Antibody substitutions against a Sphingomonas XRE family regulator

This site posed a problem of mixed chemistry: arginines and carboxylates lay among leucine, valine, proline and phenylalanine side chains, so a binder had to accommodate both signs of charge while covering nonpolar surface. The target was a DNA-binding XRE family transcriptional regulator from an unclassified Sphingomonas, possibly a single domain of it, and the binder was an antibody Fv. All structures and binding effects here were predicted, not measured.

Target: MILIVRGATGNIAVDATAMDVRQRLGQNIRRLRRARGLAQEKFALQFGIDRTYVSGIERGARNPTVTIVQRFADALEVPIAELFAEHE

Starting design: VH: EVQLVESGGGLVQPGGSLRLSCAASGFTFEALNTSWVRQAPGKGLEWVSVIRASGSTNYADSVKGRFTISRHNSKNTLYLQMNSLRAEDTAVYYCARTYGGKEVWGQGTTVTVSS VL: DIVMTQSPSFLSASVGDRVTITCRASQGVVSYNLAWYQQKPGKAPKLLIYAASHLASGVPSRFSGSGSGTEFTLTISSLQPEDFATYYCQQRNFFSPGTFGQGTKLEIK

The two are predicted to dock like this:
Amino acid sequence: MILIVRGATGNIAVDATAMDVRQRLGQNIRRLRRARGLAQEKFALQFGIDRTYVSGIERGARNPTVTIVQRFADALEVPIAELFAEHE
Amino acid sequence: EVQLVESGGGLVQPGGSLRLSCAASGFTFEALNTSWVRQAPGKGLEWVSVIRASGSTNYADSVKGRFTISRHNSKNTLYLQMNSLRAEDTAVYYCARTYGGKEVWGQGTTVTVSS
Amino acid sequence: DIVMTQSPSFLSASVGDRVTITCRASQGVVSYNLAWYQQKPGKAPKLLIYAASHLASGVPSRFSGSGSGTEFTLTISSLQPEDFATYYCQQRNFFSPGTFGQGTKLEIK
């Protein structure tokens, strides 16, 4: 989500960050999945979701629903907020 | 620090019902996956049920249809409703919380199913 | 369902010994989903190893885990008096209950 800050003469779009929120989600899911040693295909089977959809989410090319994001958090055994954490 | 305290165990006759509670501090049940695990006297550990942050649940085959896991988010309490109890359900029942593949366990509460 | 089988079920050893406990799965399991627990009488299980080989916080370095696929091991490199306990392996997957091995009781020789 881009934060809109109202300035003296109108709306100002505050820096949308170096990274789209979809890219941040995807990078965190990939990192956490790989830390668990899980291939995308096995991970996708556990969701009943096509591997290509999981790959698209990890690349930031998909915009999954909030409930799908929560299912990723469930599977990775982390709080949903960790899927959006900044990571160096 | 994370703490889990189970309660509600006791003696119950076969066919009876009992509800176990697990109170938590240091985290909220709605944020993480939490489980019940049991251990019959002199036996090994047996997983019973999980409720996930999403609210989705799973059960061991031995308890499906008889046990229900739930939580009350404002009370930060996990529950296990046990119906149609059998002698083989006699065990110490533990609640556990998983974070990043690591589990933290309570001290357990004892359920005895006996005539 | 995955069956986890530990060997030996019972082990007698002396302080200072190197001890190895094996856990075999009836199907391949992902190493990340494999954990080892220590349980002393009257106490809740304590996590020793997660993800097959990672030491849990506060666990002495004499404990180690290894393995993949269908065979995993827990090793205690130099047994201490406080290590006499029952040890369990556990596998967890994302959707279904984890399963525990039947346990290995480690006693003083």
């Amino acid at each position: 989500m881009i934060l809109i800050v109202r300035g003296a003469t109108g709306n100002i779009a505050v820096d949308a960050t170096a990274m789209d929120v979809r890219q941040r989600l995807g990078q965190n899911i990939r990192r956490l999945r790989r830390a668990r040693g899980l291939a995308q295909e096995k991970f996708a089977l556990q969701f009943g979701i096509d591997r290509t959809y999981v790959s698209g989410i990890e690349r930031g090319a998909r915009n999954p629903t909030v409930t799908i994001v929560q299912r990723f958090a469930d599977a990775l055994e982390v709080p949903i907020a960790e899927l959006f954490a900044e990571h160096e | 620090e994370v703490q889990l305290v189970e309660s509600g165990g006791g003696l119950v006759q076969p066919g009876g019902s009992l509800r176990l509670s697990c109170a938590a501090s240091g985290f909220t049940f709605e944020a993480l996956n939490t489980s019940w695990v049991r251990q019959a006297p002199g036996k090994g550990l047996e997983w019973v049920s999980v409720i996930r942050a999403s609210g989705s649940t799973n059960y061991a085959d031995s308890v499906k249809g008889r046990f229900t896991i739930s939580r009350h988010n404002s009370k930060n309490t996990l529950y296990l409703q046990m119906n149609s109890l059998r002698a083989e359900d006699t065990a110490v029942y533990y609640c556990a919380r998983t974070y990043g593949g690591k589990e933290v366990w309570g001290q357990g509460t004892t359920v005895t199913v006996s005539s | 369902d995955i069956v986890m089988t530990q060997s030996p079920s019972f082990l007698s050893a002396s302080v200072g010994d190197r001890v190895t406990i094996t856990c075999r799965a009836s199907q391949g399991v992902v190493s990340y989903n494999l954990a080892w627990y220590q349980q002393k009488p009257g106490k809740a299980p304590k996590l020793l190893i997660y993800a097959a080989s990672h030491l849990a916080s506060g666990v002495p370095s004499r404990f180690s885990g290894s393995g993949s696929g269908t065979e995993f091991t827990l090793t205690i490199s130099s047994l201490q008096p406080e290590d006499f306990a029952t040890y369990y392996c556990q596998q967890r997957n994302f959707f279904s209950p984890g399963t525990f091995g039947q346990g290995t009781k480690l006693e003083i020789k």

Numbering is sequential along each chain. Binder residues are marked VH or VL, and unmarked residues are the target's. Each trial was built on the incumbent, the best design so far, and compared with it.

Trial 1 combined VH N33G, VH G100R and VL F94L, and underperformed the starting design in silico. VH Asn33 had hydrogen-bonded to the Asp74 backbone, VH Gly100 to the Glu77 backbone, and VL Phe94 had packed against Leu38, Phe43, Gln46 and Ala75. The variant had no reliable pose, though the smaller side chains may have left gaps.

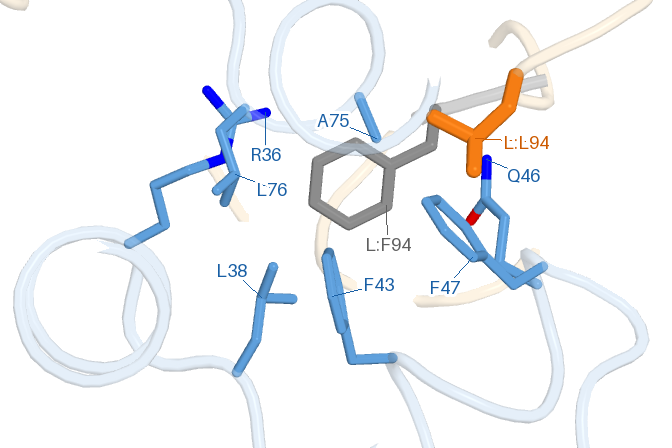
VL F94L near Leu38, Phe43, Gln46 and Ala75, with the old side chain gray, the new orange and target residues blue. Only one of the repeated predictions is pictured each time, with dashes for its possible hydrogen bonds; some don't hold up in repeat predictions, and the text doesn't count them.

Trial 2, with VH G100R, VL Y32F and VL N33Y, gave a predicted gain. VH Arg100 kept the backbone bond to Glu77, packed against Arg36 and Val78, and formed a salt bridge with Glu82, despite the like charges of Arg31 and Arg36 nearby. VL Phe32 extended its packing from Arg36 to Leu38 and Leu76. VL Tyr33 traded a hydrogen bond to Arg36 for one to the Ala75 backbone, and lay against Gln46 and Glu77. Any of these could have helped, and all were carried forward.

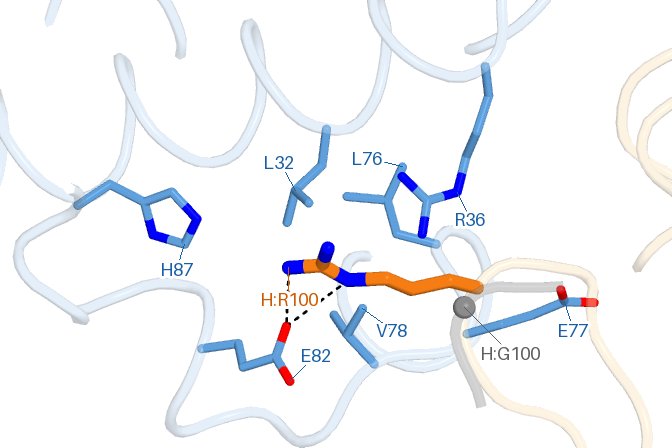
VH G100R with Arg36, Glu77, Val78 and Glu82.

In trial 3, VH N33R, S54G and R100T lowered predicted affinity. The bond from VH position 33 to Asp74 disappeared, and VH Gly54 held Asp74 only through its backbone, lacking the serine hydroxyl. VH Thr100 merely grazed Glu77, with no bridge to Glu82. These polar losses together probably explained the result.

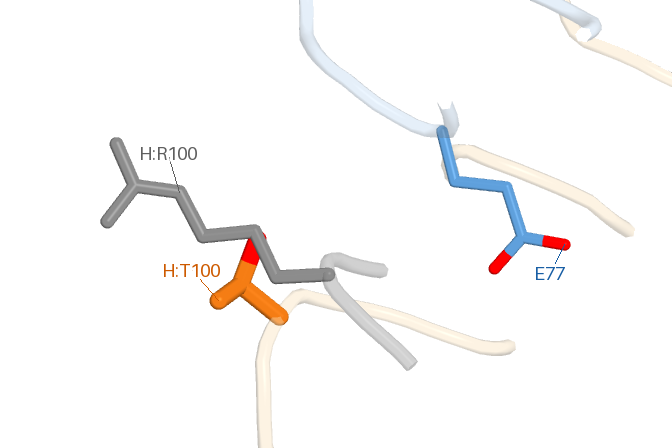
VH R100T beside Glu77, with the old binder laid onto the new pose.

Trial 4 introduced VH N33Q, VL F32H and VL F94N, for a large predicted loss. No dependable pose emerged. Polar groups had replaced the phenyl rings covering Leu38, Leu76 and Ala75, and the longer glutamine may have misplaced the amide that bonded to Asp74.

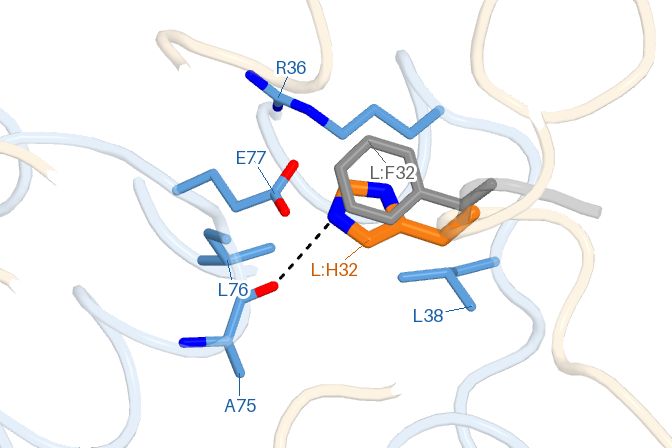
VL F32H with Arg36, Leu38 and Leu76.

With VH Y99F, VH G101L and VL N93Y in trial 5, predicted affinity was far lower and the pose uncertain. VH Tyr99 had hydrogen-bonded to Glu82, which a phenylalanine side chain cannot do. Leucine may have crowded the spot where the VH Gly101 backbone bonded to Glu77, while VL Asn93 had only brushed Gln46.

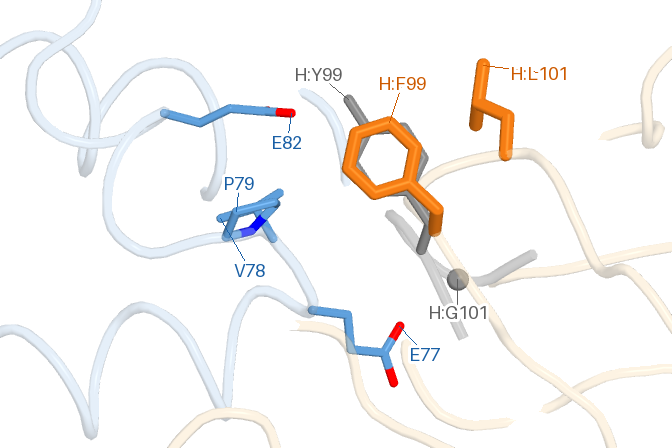
VH Y99F and G101L laid onto the earlier pose, near Glu77, Val78, Pro79 and Glu82.

Trial 6, comprising VH S54N, VH R100M and VL Y33W, underperformed badly in silico. The complex could not be modelled with confidence. Methionine offered no charge for Glu82, and the other substitutions removed hydroxyls suited to bonding with Asp74 and the Ala75 backbone.

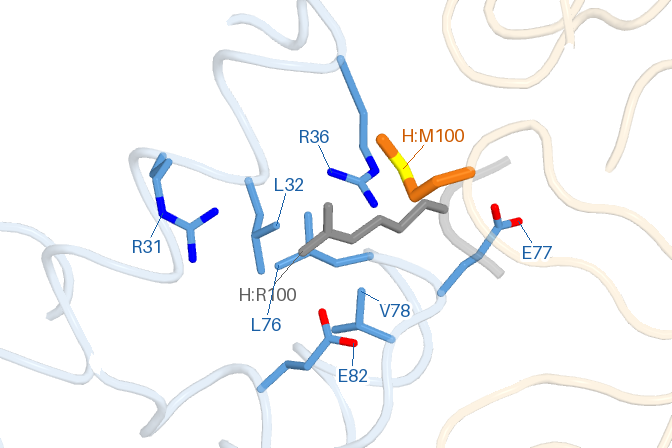
VH R100M laid onto the earlier pose, near Arg36, Glu77 and Glu82.

VH S54I, VH S56T and VL F32Y made up trial 7 and brought a large predicted loss, again without a reliable pose. VH Ser56 had scarcely reached Asp74, and the starting design had accommodated VL Tyr32. My suspicion fell on VH Ile54, which replaced a hydrogen-bond donor to Asp74 with a branched hydrocarbon.

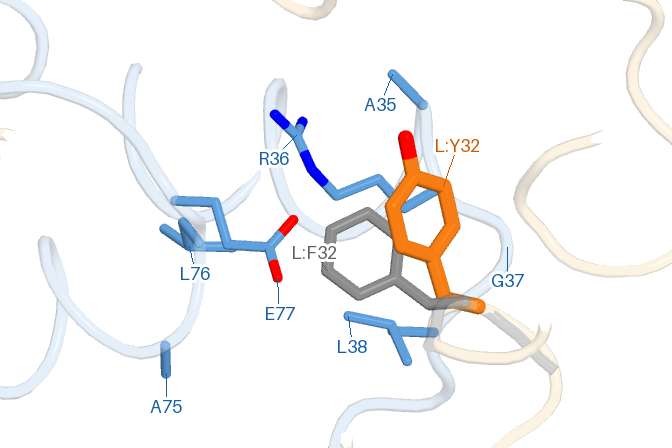
VL F32Y laid onto the earlier pose, near Arg36, Leu38 and Leu76.

Trial 8 tested VH S56K, Y99F and R100Y, and predicted affinity fell steeply. The pose was unresolved, but the latter two substitutions removed both the hydroxyl and the positive charge that had held Glu82. That seemed likelier to matter than the change at the peripheral VH position 56.

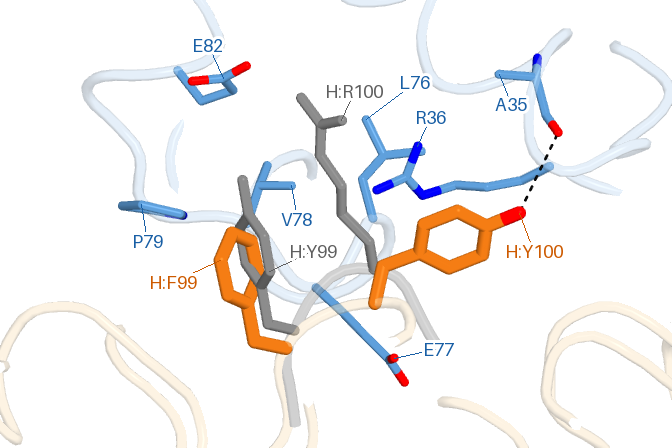
VH R100Y and Y99F with Glu77, Val78, Pro79 and Glu82.

In trial 9, VH R52Y alone outperformed the incumbent in silico, and was kept. The arginine had packed against Asp74 without forming a salt bridge, and tyrosine packed there too. Elsewhere VL Phe94 picked up Phe47, while VH Ala31 eased off Pro79 and VL Phe32 off Leu38. A rigid ring may have fitted better, but the contacts did not clearly explain the gain.

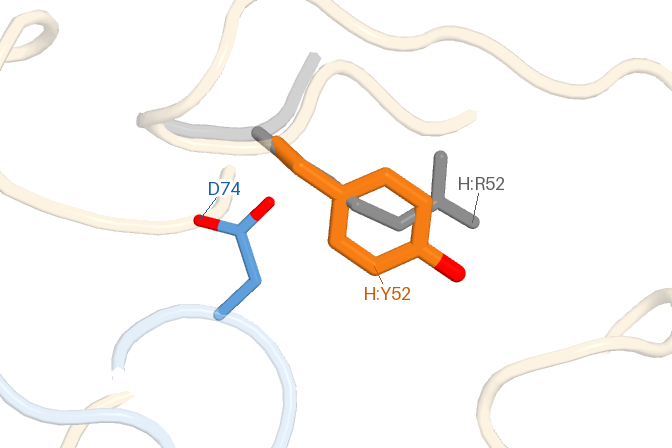
VH R52Y beside Asp74.

Trial 10, VH A31D, left predicted affinity essentially unchanged and was not adopted. Aspartate rested on Pro79, which alanine had only skimmed along with Val78, and VH Ser54 gained contact with Gln70. This extra packing apparently brought no net benefit.

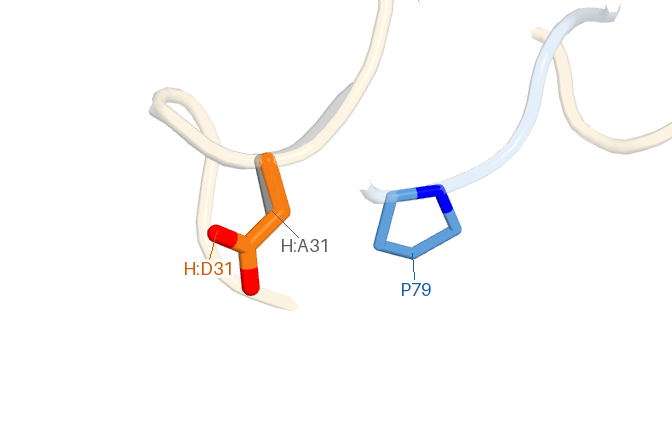
VH A31D beside Pro79.

Trial 11 joined VH A53N to VL F94L and F95D, and the predicted loss was large. VH position 53 stayed marginal to Gln70 and Asp74. VL Leu94 kept Gln46 and Ala75 but lost Phe47 and Asp74, and VL Asp95 gave up packing on Gln46, Phe47 and Arg71 for a glancing contact with Lys42. VH Asn33, Thr98 and Tyr99 also lost contacts, suggesting a wider loosening.

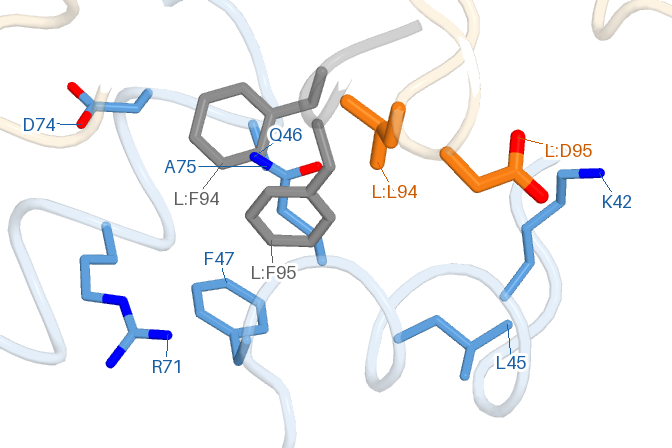
VL F94L and F95D with Lys42, Gln46, Phe47 and Arg71.

Trial 12, with VH L32I, VH R100K and VL F32N, underperformed by a wide margin in silico and yielded no trustworthy pose. Isoleucine reshaped the side chain covering Val78 and Pro79, and asparagine removed a ring from Arg36 and Glu77. Lysine kept the charge that had paired with Glu82, but that was not enough in this combination.

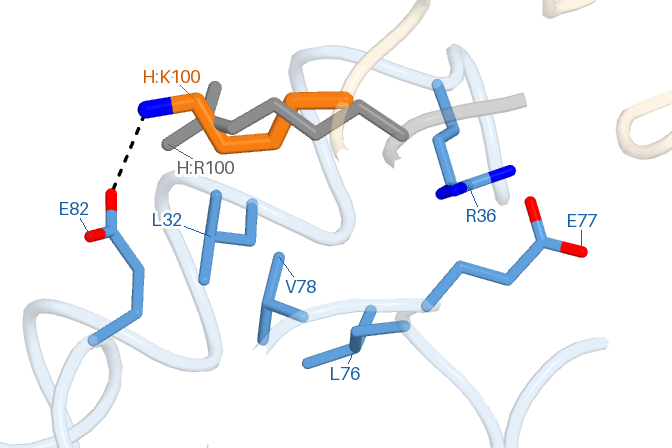
VH R100K with Arg36, Glu77 and Glu82.

For VL F95D and G98W in trial 13, predicted affinity was higher, and both entered the incumbent. VL Asp95 exchanged the ring's packing on Gln46, Phe47 and Arg71 for a salt bridge with Arg71. VL position 98 made no persistent target contact before or after, so any contribution was presumably indirect. The same aspartate had missed Arg71 in trial 11, suggesting that it depended on its surroundings, perhaps including VL Phe94.

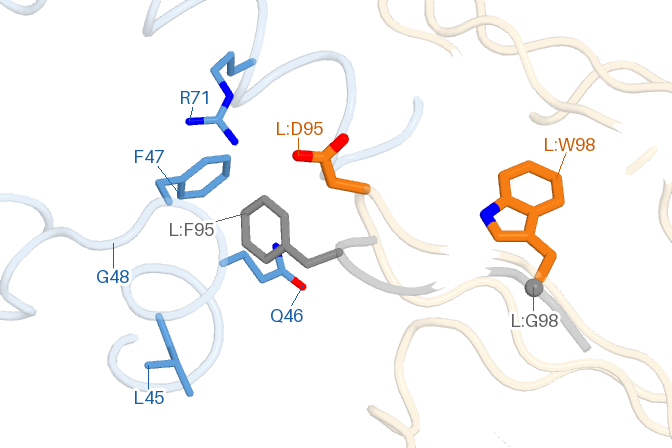
VL F95D and G98W with Gln46, Phe47 and Arg71.

Trial 14 brought together VH N33E, VL Y33I and VL Y50L, and predicted affinity dropped sharply, with no credible pose. Glutamate put a negative charge where an amide had bonded to the Asp74 backbone. Isoleucine could not reproduce the hydrogen bonds of VL Tyr33 to Gln46 and Ala75, and leucine replaced a framework ring lying against Arg36.

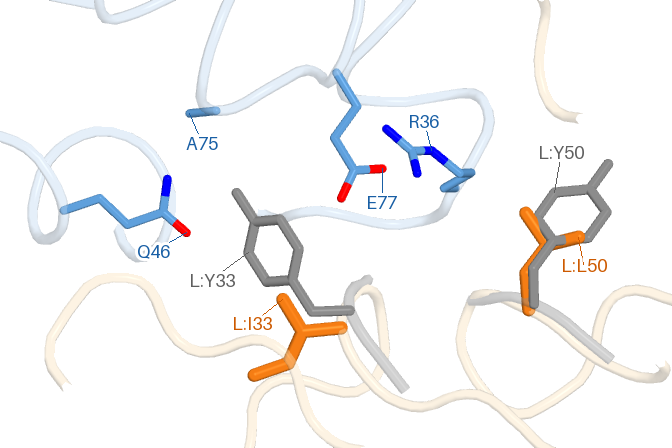
VL Y33I and Y50L laid onto the earlier pose, near Arg36, Gln46, Ala75 and Glu77.

VL Y50F, in trial 15, performed about as well as the incumbent in silico and was not retained. Either ring packed against Arg36, so the hydroxyl appeared dispensable.

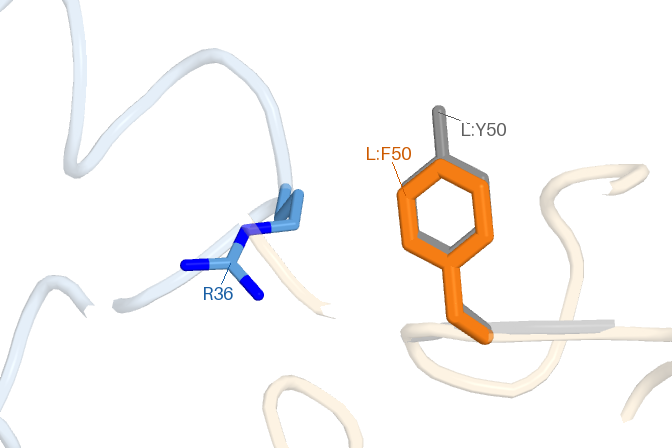
VL Y50F beside Arg36.

Trial 16 made the single substitution VH A53D, with a large predicted loss. Alanine had lain just within reach of Gln70 and Asp74, and aspartate only grazed Asp74. Yet the pose shifted, separating VH Asn33 from Asp74, VH Thr98 from Glu77 and VH Tyr99 from Val78. Carboxylate repulsion was plausible, but similar losses accompanied neutral asparagine in trial 11, so size may also have mattered.

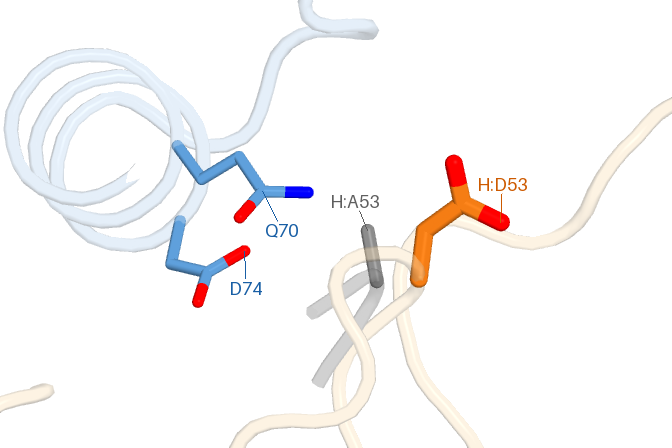
VH A53D near Gln70 and Asp74.

Trial 17 paired VL F32V with VL A51G, leaving predicted affinity about level, so the incumbent stood. VL Val32 still packed against Arg36 and Leu38 and added a backbone hydrogen bond to Arg36, perhaps offsetting the loss of Leu76. VL Gly51 gave up the alanine's contact with Arg36.

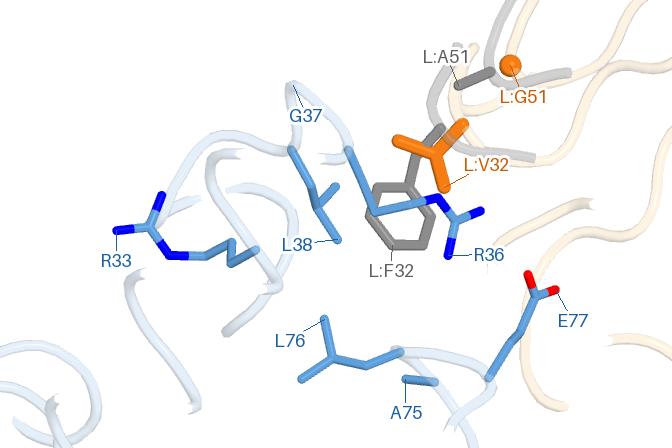
VL F32V and A51G with Arg36, Leu38 and Leu76.

The best design was therefore that of trial 13, carrying VH R52Y and G100R with VL Y32F, N33Y, F95D and G98W. It far outperformed the starting design in silico, and its interface was modelled with confidence.

Final design: VH: EVQLVESGGGLVQPGGSLRLSCAASGFTFEALNTSWVRQAPGKGLEWVSVIYASGSTNYADSVKGRFTISRHNSKNTLYLQMNSLRAEDTAVYYCARTYRGKEVWGQGTTVTVSS VL: DIVMTQSPSFLSASVGDRVTITCRASQGVVSFYLAWYQQKPGKAPKLLIYAASHLASGVPSRFSGSGSGTEFTLTISSLQPEDFATYYCQQRNFDSPWTFGQGTKLEIK

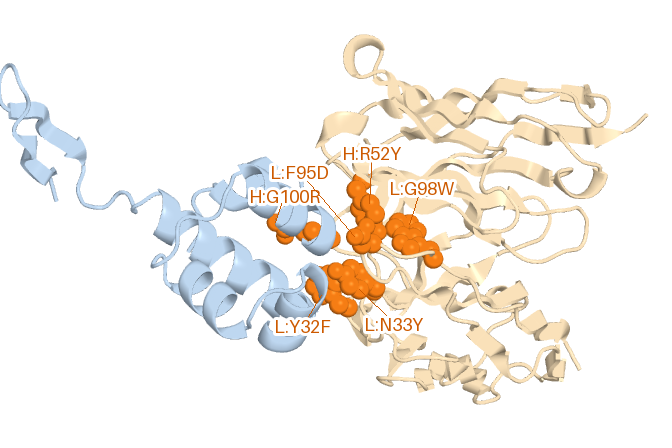
The whole final complex, with the target pale blue, the binder pale orange and side chains that differ from the start as orange spheres.

The predictions favored a binder that gripped the stretch from Asp74 to Glu82 by both backbone and side chains. VH Asn33 and Ser54 supplied small hydrogen-bonding groups for Asp74, with tyrosine preferred to arginine at VH position 52. VH Leu32 and Tyr99 covered Val78 and Pro79, the backbones of VH Arg100 and Gly101 bonded to Glu77, and VL Tyr33 reached Gln46 and Ala75. Favored charge pairs were VH Arg100 with Glu82, VL Arg92 with Glu77, and VL Asp95 with Arg71.

The predictions also favored an aromatic ring at VL position 94 and a nonpolar side chain at VL position 32, while either tyrosine or phenylalanine served at VL position 50. The clearest thing to avoid was aspartate at VH position 53, beside Asp74. Replacing VH Asn33 or Ser54, removing the partners of Glu82, or making VL position 32 small and polar also accompanied predicted losses, though only in combination with other substitutions.